The surface covered by the binder ran along the face of one target helix, over a few neighbouring strand residues, and out to a rim of loops and short helices. It mixed nonpolar side chains with exposed backbone and scattered acids and amides. The target was a DNA gyrase inhibitor from Rhodobacterales, possibly a single domain of it, and the binder was a 65-residue minibinder with four helices. All structures and effects on binding described here came from computation, and none from experiment.

Target sequence: MAMFPVHIRETSPRRLAALRHTGSFEEIGATFGQICQILEERSLLSQAGCMIGVYWDNPLLAPPGALHSHAGIDLPEAMEIAPPLEELRLSGGRHAVLQYTGPYSGLARAYRYFFSQWLPEAREIQAEGPLIEIYRNAAMETPSDQLVTEICVPLL

Starting binder: SIRKLLWAISFLSEDHNPHLMEHNPEARALYDEAKEIARNGGSPDAEERLREILKRLVELAKEAR

Computed backbone of the complex, before any changes:
């Protein structure tokens, strides 16, 4: 029984302006706010693409408040990334892409479904690399039950 | 642009930062003001006000840590 749609895709490389975030998943929003404030001060926010969470730890296993991650935002190659922002490059490649629709409080169910059910049933093997969340629409403009988040997990 | 500023402010919403909105009436009021600006289509001052809102919300979020 498929709780969430999952498709295997070859993802493209991305260049992100990023800040490190250590803390709970629920607190990463402040780090995204900091990136956006810096980019706005540098007159670059209008050029930015998607906002992307990059997670170096499994969100189901990390202690609350101890998740190692980057908050990142797509930025064109021509645009300078200067401190305190870091350049983070994602290589792309073969990924399982889970489409989650709903409030961010429900993302834990999507991860549980993916790792406990979809991955074993598809007979796929997770590759090395971060877990990636791509936020496809904004809470300011979208009811919580219509928020779309793509969870991208690298595959061998 | 106004759309990018509104998206940035969304990351400080209840959905992404519930602790801030639950415990800070100033943050709630600022977020509600941004929503009103979005609904009204923006005045000539809207971008500048949204920049001020974003800056203040980021400060409040840092203080809440």
């Amino acid at each position: 029984m498929a709780m969430f749609p999952v498709h295997i895709r070859e993802t493209s490389p991305r260049r992100l302006a990023a800040l490190r975030h250590t803390g709970s998943f629920e607190e990463i929003g402040a780090t995204f706010g900091q990136i956006c404030q810096i980019l706005e001060e540098r007159s670059l926010l209008s050029q930015a693409g998607c906002m992307i969470g990059v997670y170096w730890d499994n969100p189901l296993l990390a202690p609350p408040g101890a998740l190692h991650s980057h908050a990142g935002i797509d930025l064109p190659e021509a645009m300078e990334i200067a401190p305190p922002l870091e350049e983070l490059r994602l290589s792309g490649g073969r990924h399982a892409v889970l489409q989650y629709t709903g409030p961010y409080s429900g993302l834990a169910r999507a991860y549980r479904y993916f790792f406990s059910q979809w991955l074993p049933e598809a007979r796929e093997i997770q590759a090395e690399g971060p877990l990636i969340e791509i936020y496809r629409n904004a809470a300011m403009e979208t009811p919580s039950d219509q928020l779309v988040t793509e969870i991208c997990v690298p595959l061998l | 642009s106004i759309r990018k500023l509104l998206w940035a402010i969304s990351f400080l919403s209840e959905d992404h930062n519930p602790h801030l909105m639950e415990h800070n009436p100033e943050a709630r009021a600022l977020y509600d003001e941004a929503k009103e600006i979005a609904r009204n289509g923006g005045s000539p001052d809207a971008e500048e006000r949204l920049r001020e809102i974003l800056k203040r919300l980021v400060e409040l979020a840092k203080e809440a840590r």

The binder's first helix lay across the site, meeting target F32, C36, L45, M51, Y135 and M140. The loop after it reached target Y104 and S144, the third helix also met M140, and the fourth ran beside target G33 to E40. Each round altered the best design so far, called the reference, and was compared with it. Every change named below was in the binder.

Round 1 combined L12→I with L54→Y, and predicted affinity fell sharply. In the reference, L12 on the first helix rested on target A30, and L54 on the fourth lay against target C36 and Q37. The variant could not be placed reliably on the target, so its contacts offered no explanation. Isoleucine branches close to the backbone and tyrosine adds bulk and a hydroxyl, so either might have disturbed the fit.

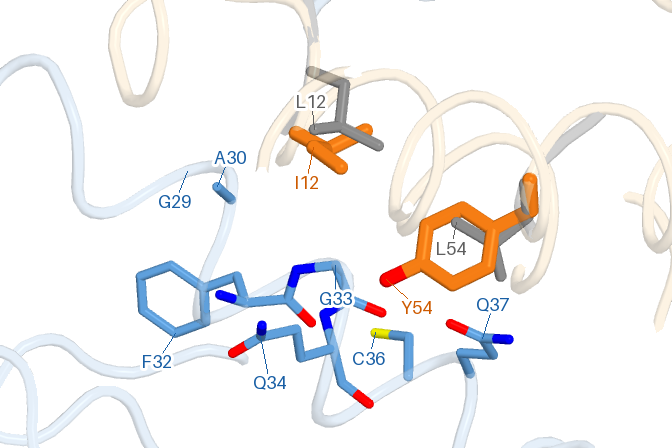
L54→Y and L12→I near target A30, C36 and Q37, with the variant laid onto the earlier pose, old side chains gray, new ones orange and target residues blue. In every panel, a dashed line is a polar contact in that particular model; only those that persist from model to model count as bonds in the text.

In round 2, L6→M, D15→T and R51→Y together were predicted to impair binding severely. Binder position 6 still touched target M140. In the loop, T15 stayed against target Y104 but lacked the aspartate's hydrogen bond to target S144. On the fourth helix, Y51 gave up the salt bridge to target E40, gaining a hydrogen bond to E41 and contact with Q37. The lost polar pairings were plausible causes, though neither was tested alone.

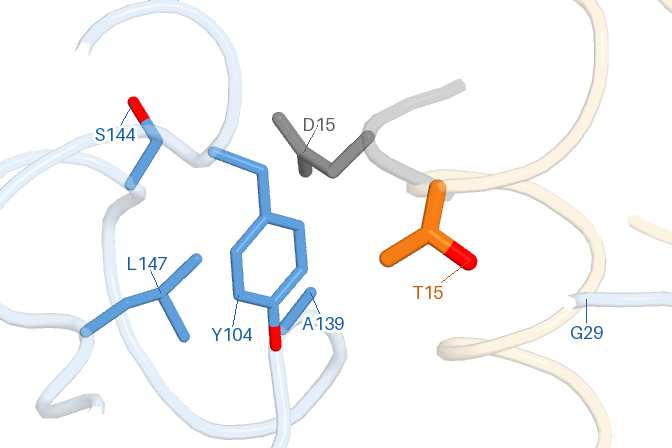
D15→T with target Y104, A139, S144 and L147.

Round 3 brought S1→A, L6→G and F11→N, and computed binding stayed about level. Binder S1 had only grazed the target, and G6 kept little of the leucine's contact with target M140. N11 still met target G29, F32 and M51 but no longer reached Y135, while binder D15 and H16 picked up contacts nearby. An aromatic ring at position 11 thus seemed dispensable, at least in this combination. The reference was kept.

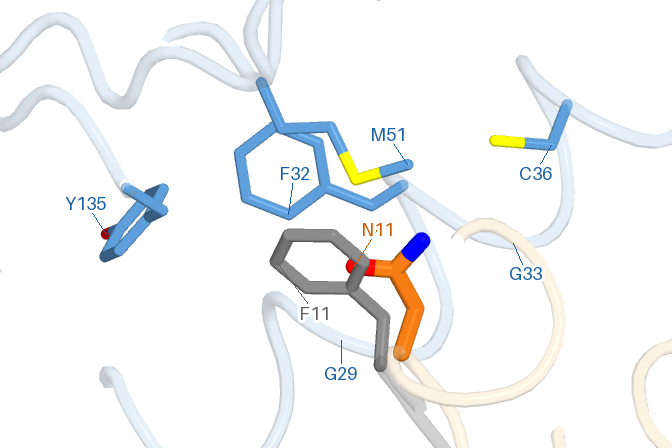
F11→N among target G29, F32, M51 and Y135.

With K4→A and K55→T in round 4, predicted affinity hardly moved. Binder A4 still touched target L45 but lost the lysine's hydrogen bond to the backbone of target A48, and T55 only brushed target Q37. Neither lysine appeared essential, perhaps because exposed, flexible side chains gain little by trading water for a protein partner.

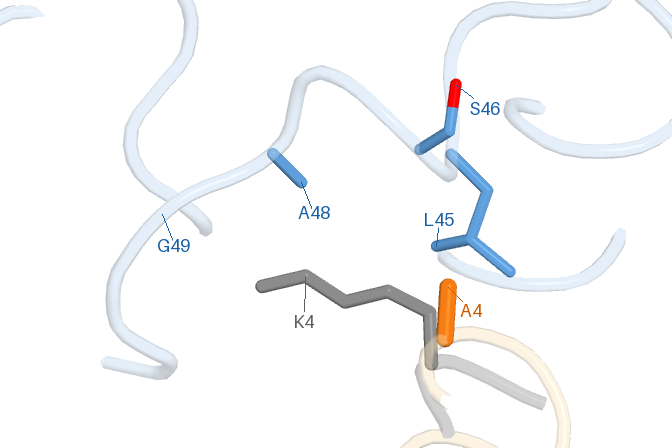
K4→A beside target L45, S46, A48 and G49.

Round 5 tried K4→Y, W7→L and V58→S, and computed binding went far down. The old side chains had covered separate patches of the target: binder K4 at L45 and A48, W7 at M51, N137 and A138, and V58 at G33 and Q34. No dependable bound arrangement emerged for the variant, so the loss could not be traced to any one change.

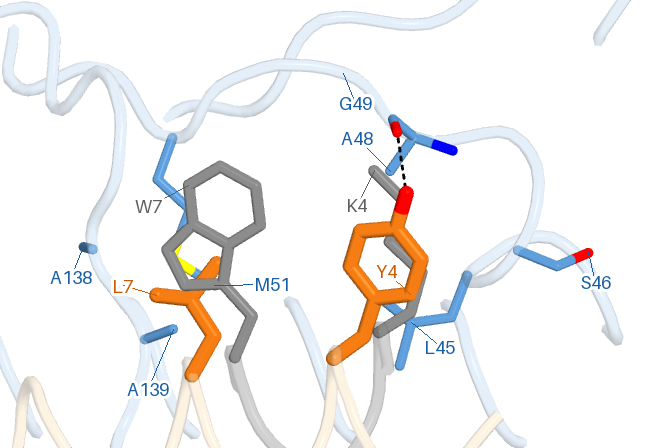
K4→Y and W7→L near target L45, A48, M51 and A138.

L5→F and I9→V, both on the first helix, made up round 6 and left predicted affinity much lower. Their partners stayed the same, target E40 and L45 for position 5 and target M140 for position 9. Farther along, however, binder D15 lost its hydrogen bond to target S144. A larger side chain and a smaller one may have shifted the helix, but the contacts only partly accounted for so large a drop.

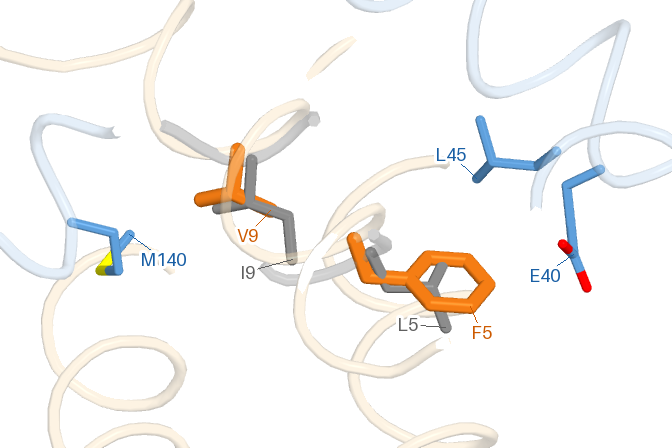
L5→F and I9→V with target E40, L45 and M140.

Round 7 made the single change L12→M, with no appreciable effect on predicted affinity. Methionine rested on target A30 just as leucine had. Both are nonpolar and similar in size, which probably made them interchangeable over this small side chain. The reference stayed as it was.

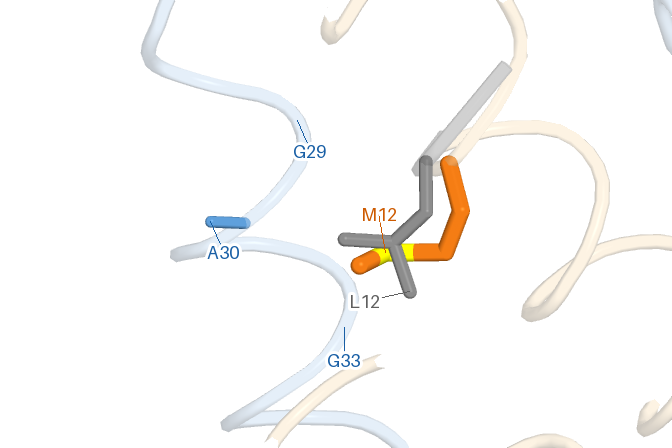
L12→M beside target G29, A30 and G33.

At the same position, round 8 tested L12→K, and predicted affinity dropped steeply. The lysine left target A30 for I28, Y104 and Y135, forming a hydrogen bond with Y135. Meanwhile binder I9 lost target M140, and binder D15 lost its bond to target S144. The charge apparently suited the nonpolar spot poorly and favoured a different placement, in which the new hydrogen bond did not repay what was lost.

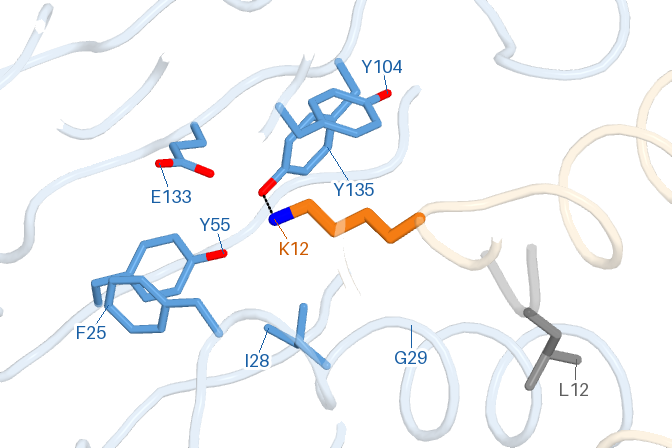
L12→K near target I28, Y104 and Y135, with the old binder laid onto the new pose.

Round 9 grouped K4→E, L12→F and K62→I, and computed binding was essentially unchanged. Binder E4 lost the bond to the target A48 backbone but touched L45 and S46, F12 spread over target A30 and G33, and I62 remained on target Q34. Binder R65 gained hydrogen bonds to target T31 and Q34, while binder F11 lost target Y135. Position 4 evidently could take a reversed charge here, and position 12 a larger nonpolar group. None of these changes was retained.

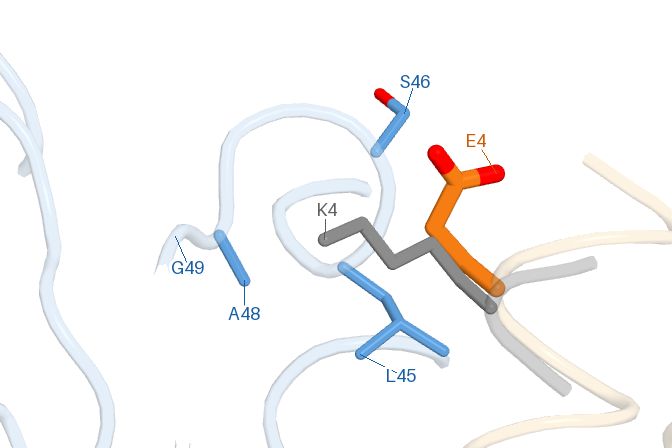
K4→E beside target L45, S46, A48 and G49.

After H16→F and L54→F in round 10, predicted affinity was again about the same. In the loop, F16 traded the histidine's hydrogen bond to target Y104 for broader contact with target F25, I28, G29, Y104 and Y135. F54 added target G33 to its partners, but binder L5, K55 and V58 each lost some contact, so gains and losses may have cancelled. A ring could evidently fit at position 54, making bulk alone an unlikely explanation for round 1.

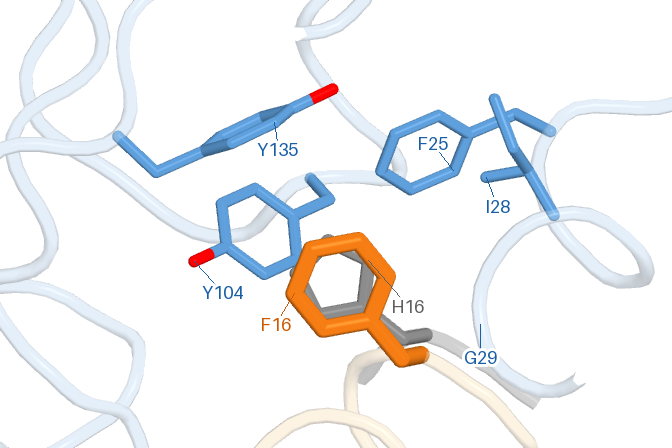
H16→F among target F25, I28, G29, Y104 and Y135.

Round 11 paired P18→K with K55→I and was predicted to impair binding. On the second helix, K18 did not maintain the proline's contact with target E26, despite their opposite charges. I55 still lay against target Q37. Binder D15 switched from target S144 to the backbone of Y104 and S105, and binder F11 lost target G29. Removing a rigid proline may have loosened the adjoining loop, although the isoleucine could also have contributed.

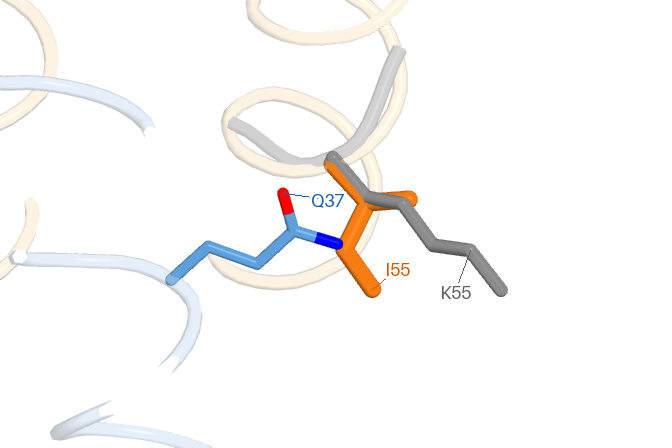
K55→I beside target Q37.

N24→S, in round 12, left computed binding where it was. This binder loop position had no lasting contact with the target as either asparagine or serine, so a swap between small polar residues had little to act on.

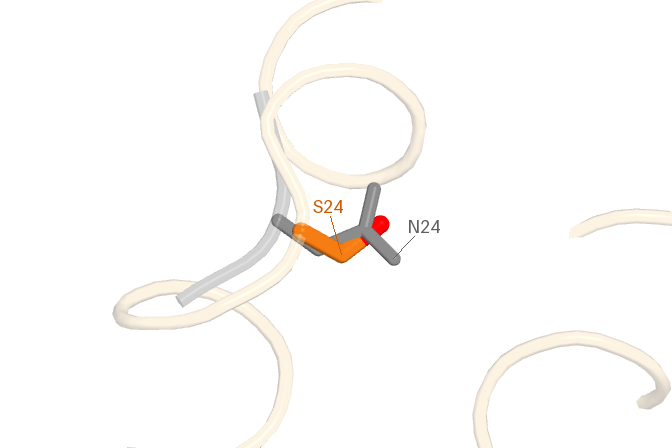
N24→S, with no target residue close enough to be drawn.

Round 13 introduced V58→N, and predicted affinity rose. The valine on the fourth helix had simply leaned on target G33 and Q34. Asparagine stayed against G33 and formed hydrogen bonds to its backbone and to target Q37. Glycine leaves a helix backbone accessible, and an amide can both donate and accept hydrogen bonds, which probably explained the match. The shorter serine in round 5 had come with other changes, so it was no clean comparison. This variant became the reference.

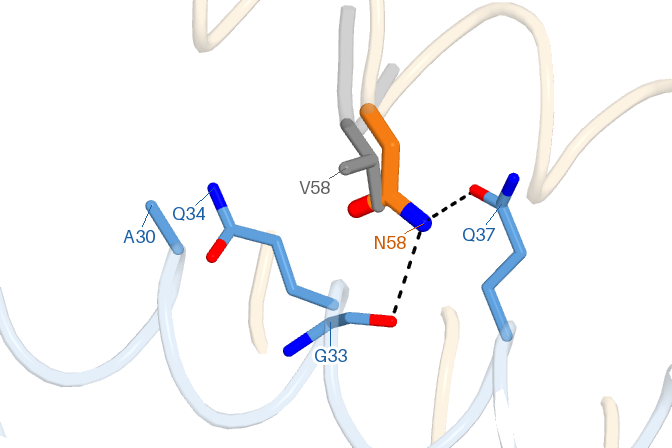
V58→N with target G33, Q34 and Q37.

In round 14, F11→M and A38→H were predicted to improve binding. Binder M11 kept target F32, M51 and Y135 while releasing G29, and H38 on the third helix settled against target M140, which the alanine had scarcely reached. Binder H16 gained target Y135 but lost its hydrogen bond to Y104, and binder D15 lost contact with Y104. A more adaptable side chain at 11, better cover of M140, or both could have been responsible. Both changes joined N58 in the reference.

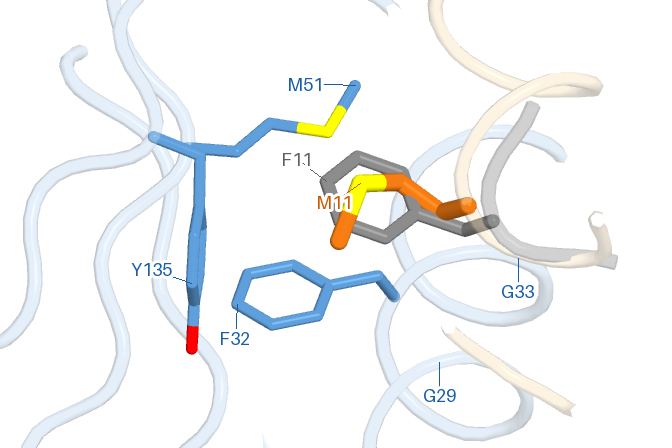
F11→M among target G29, F32, M51 and Y135.

Round 15 changed only A8→M, and predicted affinity was far lower. Binder A8 had sat against target C36, where the first helix approached the target closely. The variant had no trustworthy pose to inspect, but the simplest inference was that a space suited to a methyl group could not hold methionine.

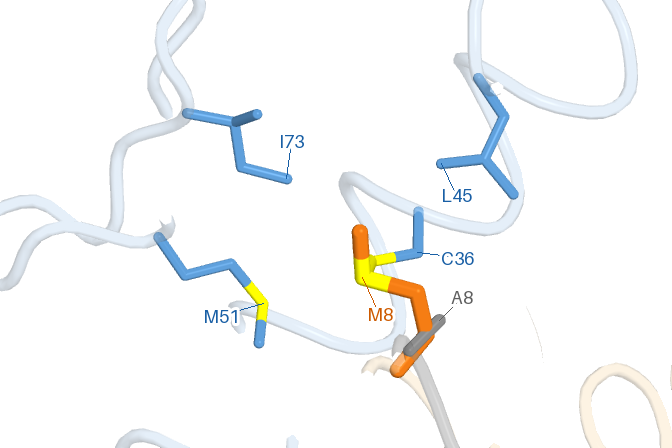
A8→M near target C36, L45, M51 and I73.

For round 16 the changes were I9→F, M11→V and K35→W, and computed binding went down heavily. Binder I9 and K35 had both flanked target M140, while M11 reached target F32, M51 and Y135. Again the complex could not be modelled with confidence. The large rings might have crowded M140, or the short, branched valine might have fitted poorly at 11, but these possibilities could not be separated.

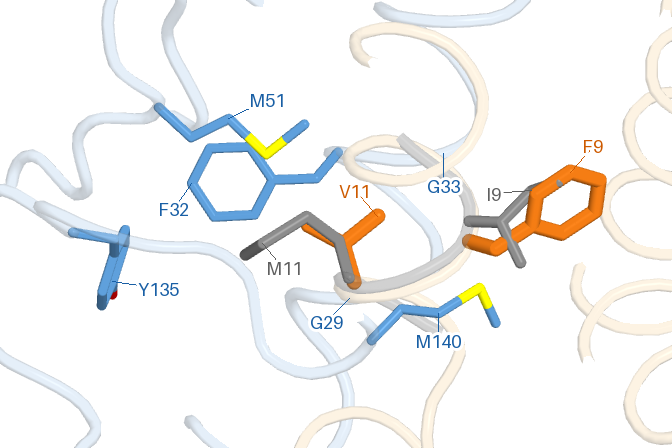
M11→V and I9→F with target F32, M51, Y135 and M140.

Round 17 combined L12→F, K55→G and A61→P, and predicted affinity fell. Binder F12 covered target A30 and G33, as in round 9, while G55 and P61 only skimmed target Q37 and A30, respectively. The loop gained hydrogen bonds to the target backbone, but binder M11 lost target Y135. Since F12 had been tolerated before, suspicion fell on the glycine and proline, both of which tend to destabilise a helix such as the fourth. The reference was unchanged.

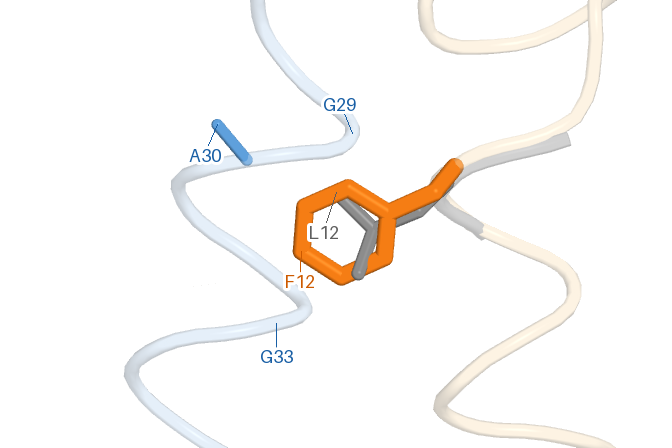
L12→F beside target G29, A30 and G33.

With W7→E, D15→E and N17→Q in round 18, computed binding went up. Binder E7 retained little of the tryptophan's contact with target M51 and A138. E15 kept target L147 and the hydrogen bond to S144, and added contact with P103 and a bond to the Y104 backbone. Where N17 had hardly reached the target, Q17 hydrogen-bonded to target E27 and the backbone of G29 and A30. Binder H16 also formed backbone-to-backbone bonds with target I28 and G29, and binder K4 bonded to the target G49 backbone. The extra methylene at 15 and 17 plausibly brought these partners within reach, though no change was isolated. All three were kept.

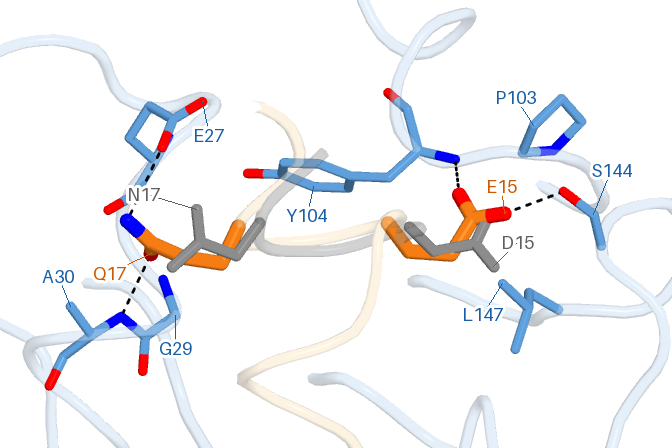
D15→E and N17→Q with target E27, G29, A30, P103, Y104 and S144.

That variant was the best design overall. It carried W7→E, F11→M, D15→E, N17→Q, A38→H and V58→N, and its predicted affinity was much higher than that of the starting binder, with a confidently modelled interface.

Final binder: SIRKLLEAISMLSEEHQPHLMEHNPEARALYDEAKEIHRNGGSPDAEERLREILKRLNELAKEAR

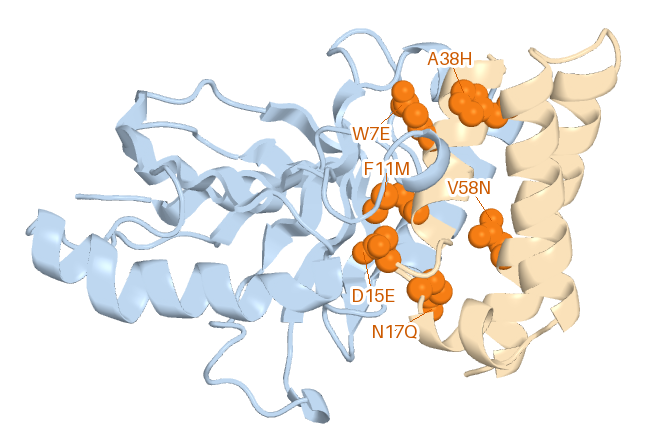
The whole final complex, with the target pale blue, the binder pale orange and side chains that differ from the start shown as orange spheres.

Taken together, the predictions favoured a close-fitting first helix with polar contacts around it. That helix needed a small side chain at binder position 8 against target C36 and a nonpolar one at 12 over target A30, and methionine served well at 11 against target F32, M51 and Y135. Target M140 was surrounded by binder L6, I9, Y31, K35 and H38, with binder S10 bonded to its backbone. Binder positions 4 and 24 were permissive, and a large ring at 7 was not required.

Around this core, the predictions favoured side chains able to hydrogen-bond to the target's backbone and polar groups: glutamate at binder 15 for target Y104 and S144, glutamine at 17 for target E27, G29 and A30, and, on the cleanest evidence, asparagine at 58 for target G33 and Q37. Binder R51 kept its salt bridge to target E40. The clearest things to avoid were bulk at position 8 and lysine at 12. Less certainly, because those changes came in groups, the predictions argued against losing the S144 bond or the E40 salt bridge, crowding M140 with large rings, and putting glycine or proline into the fourth helix.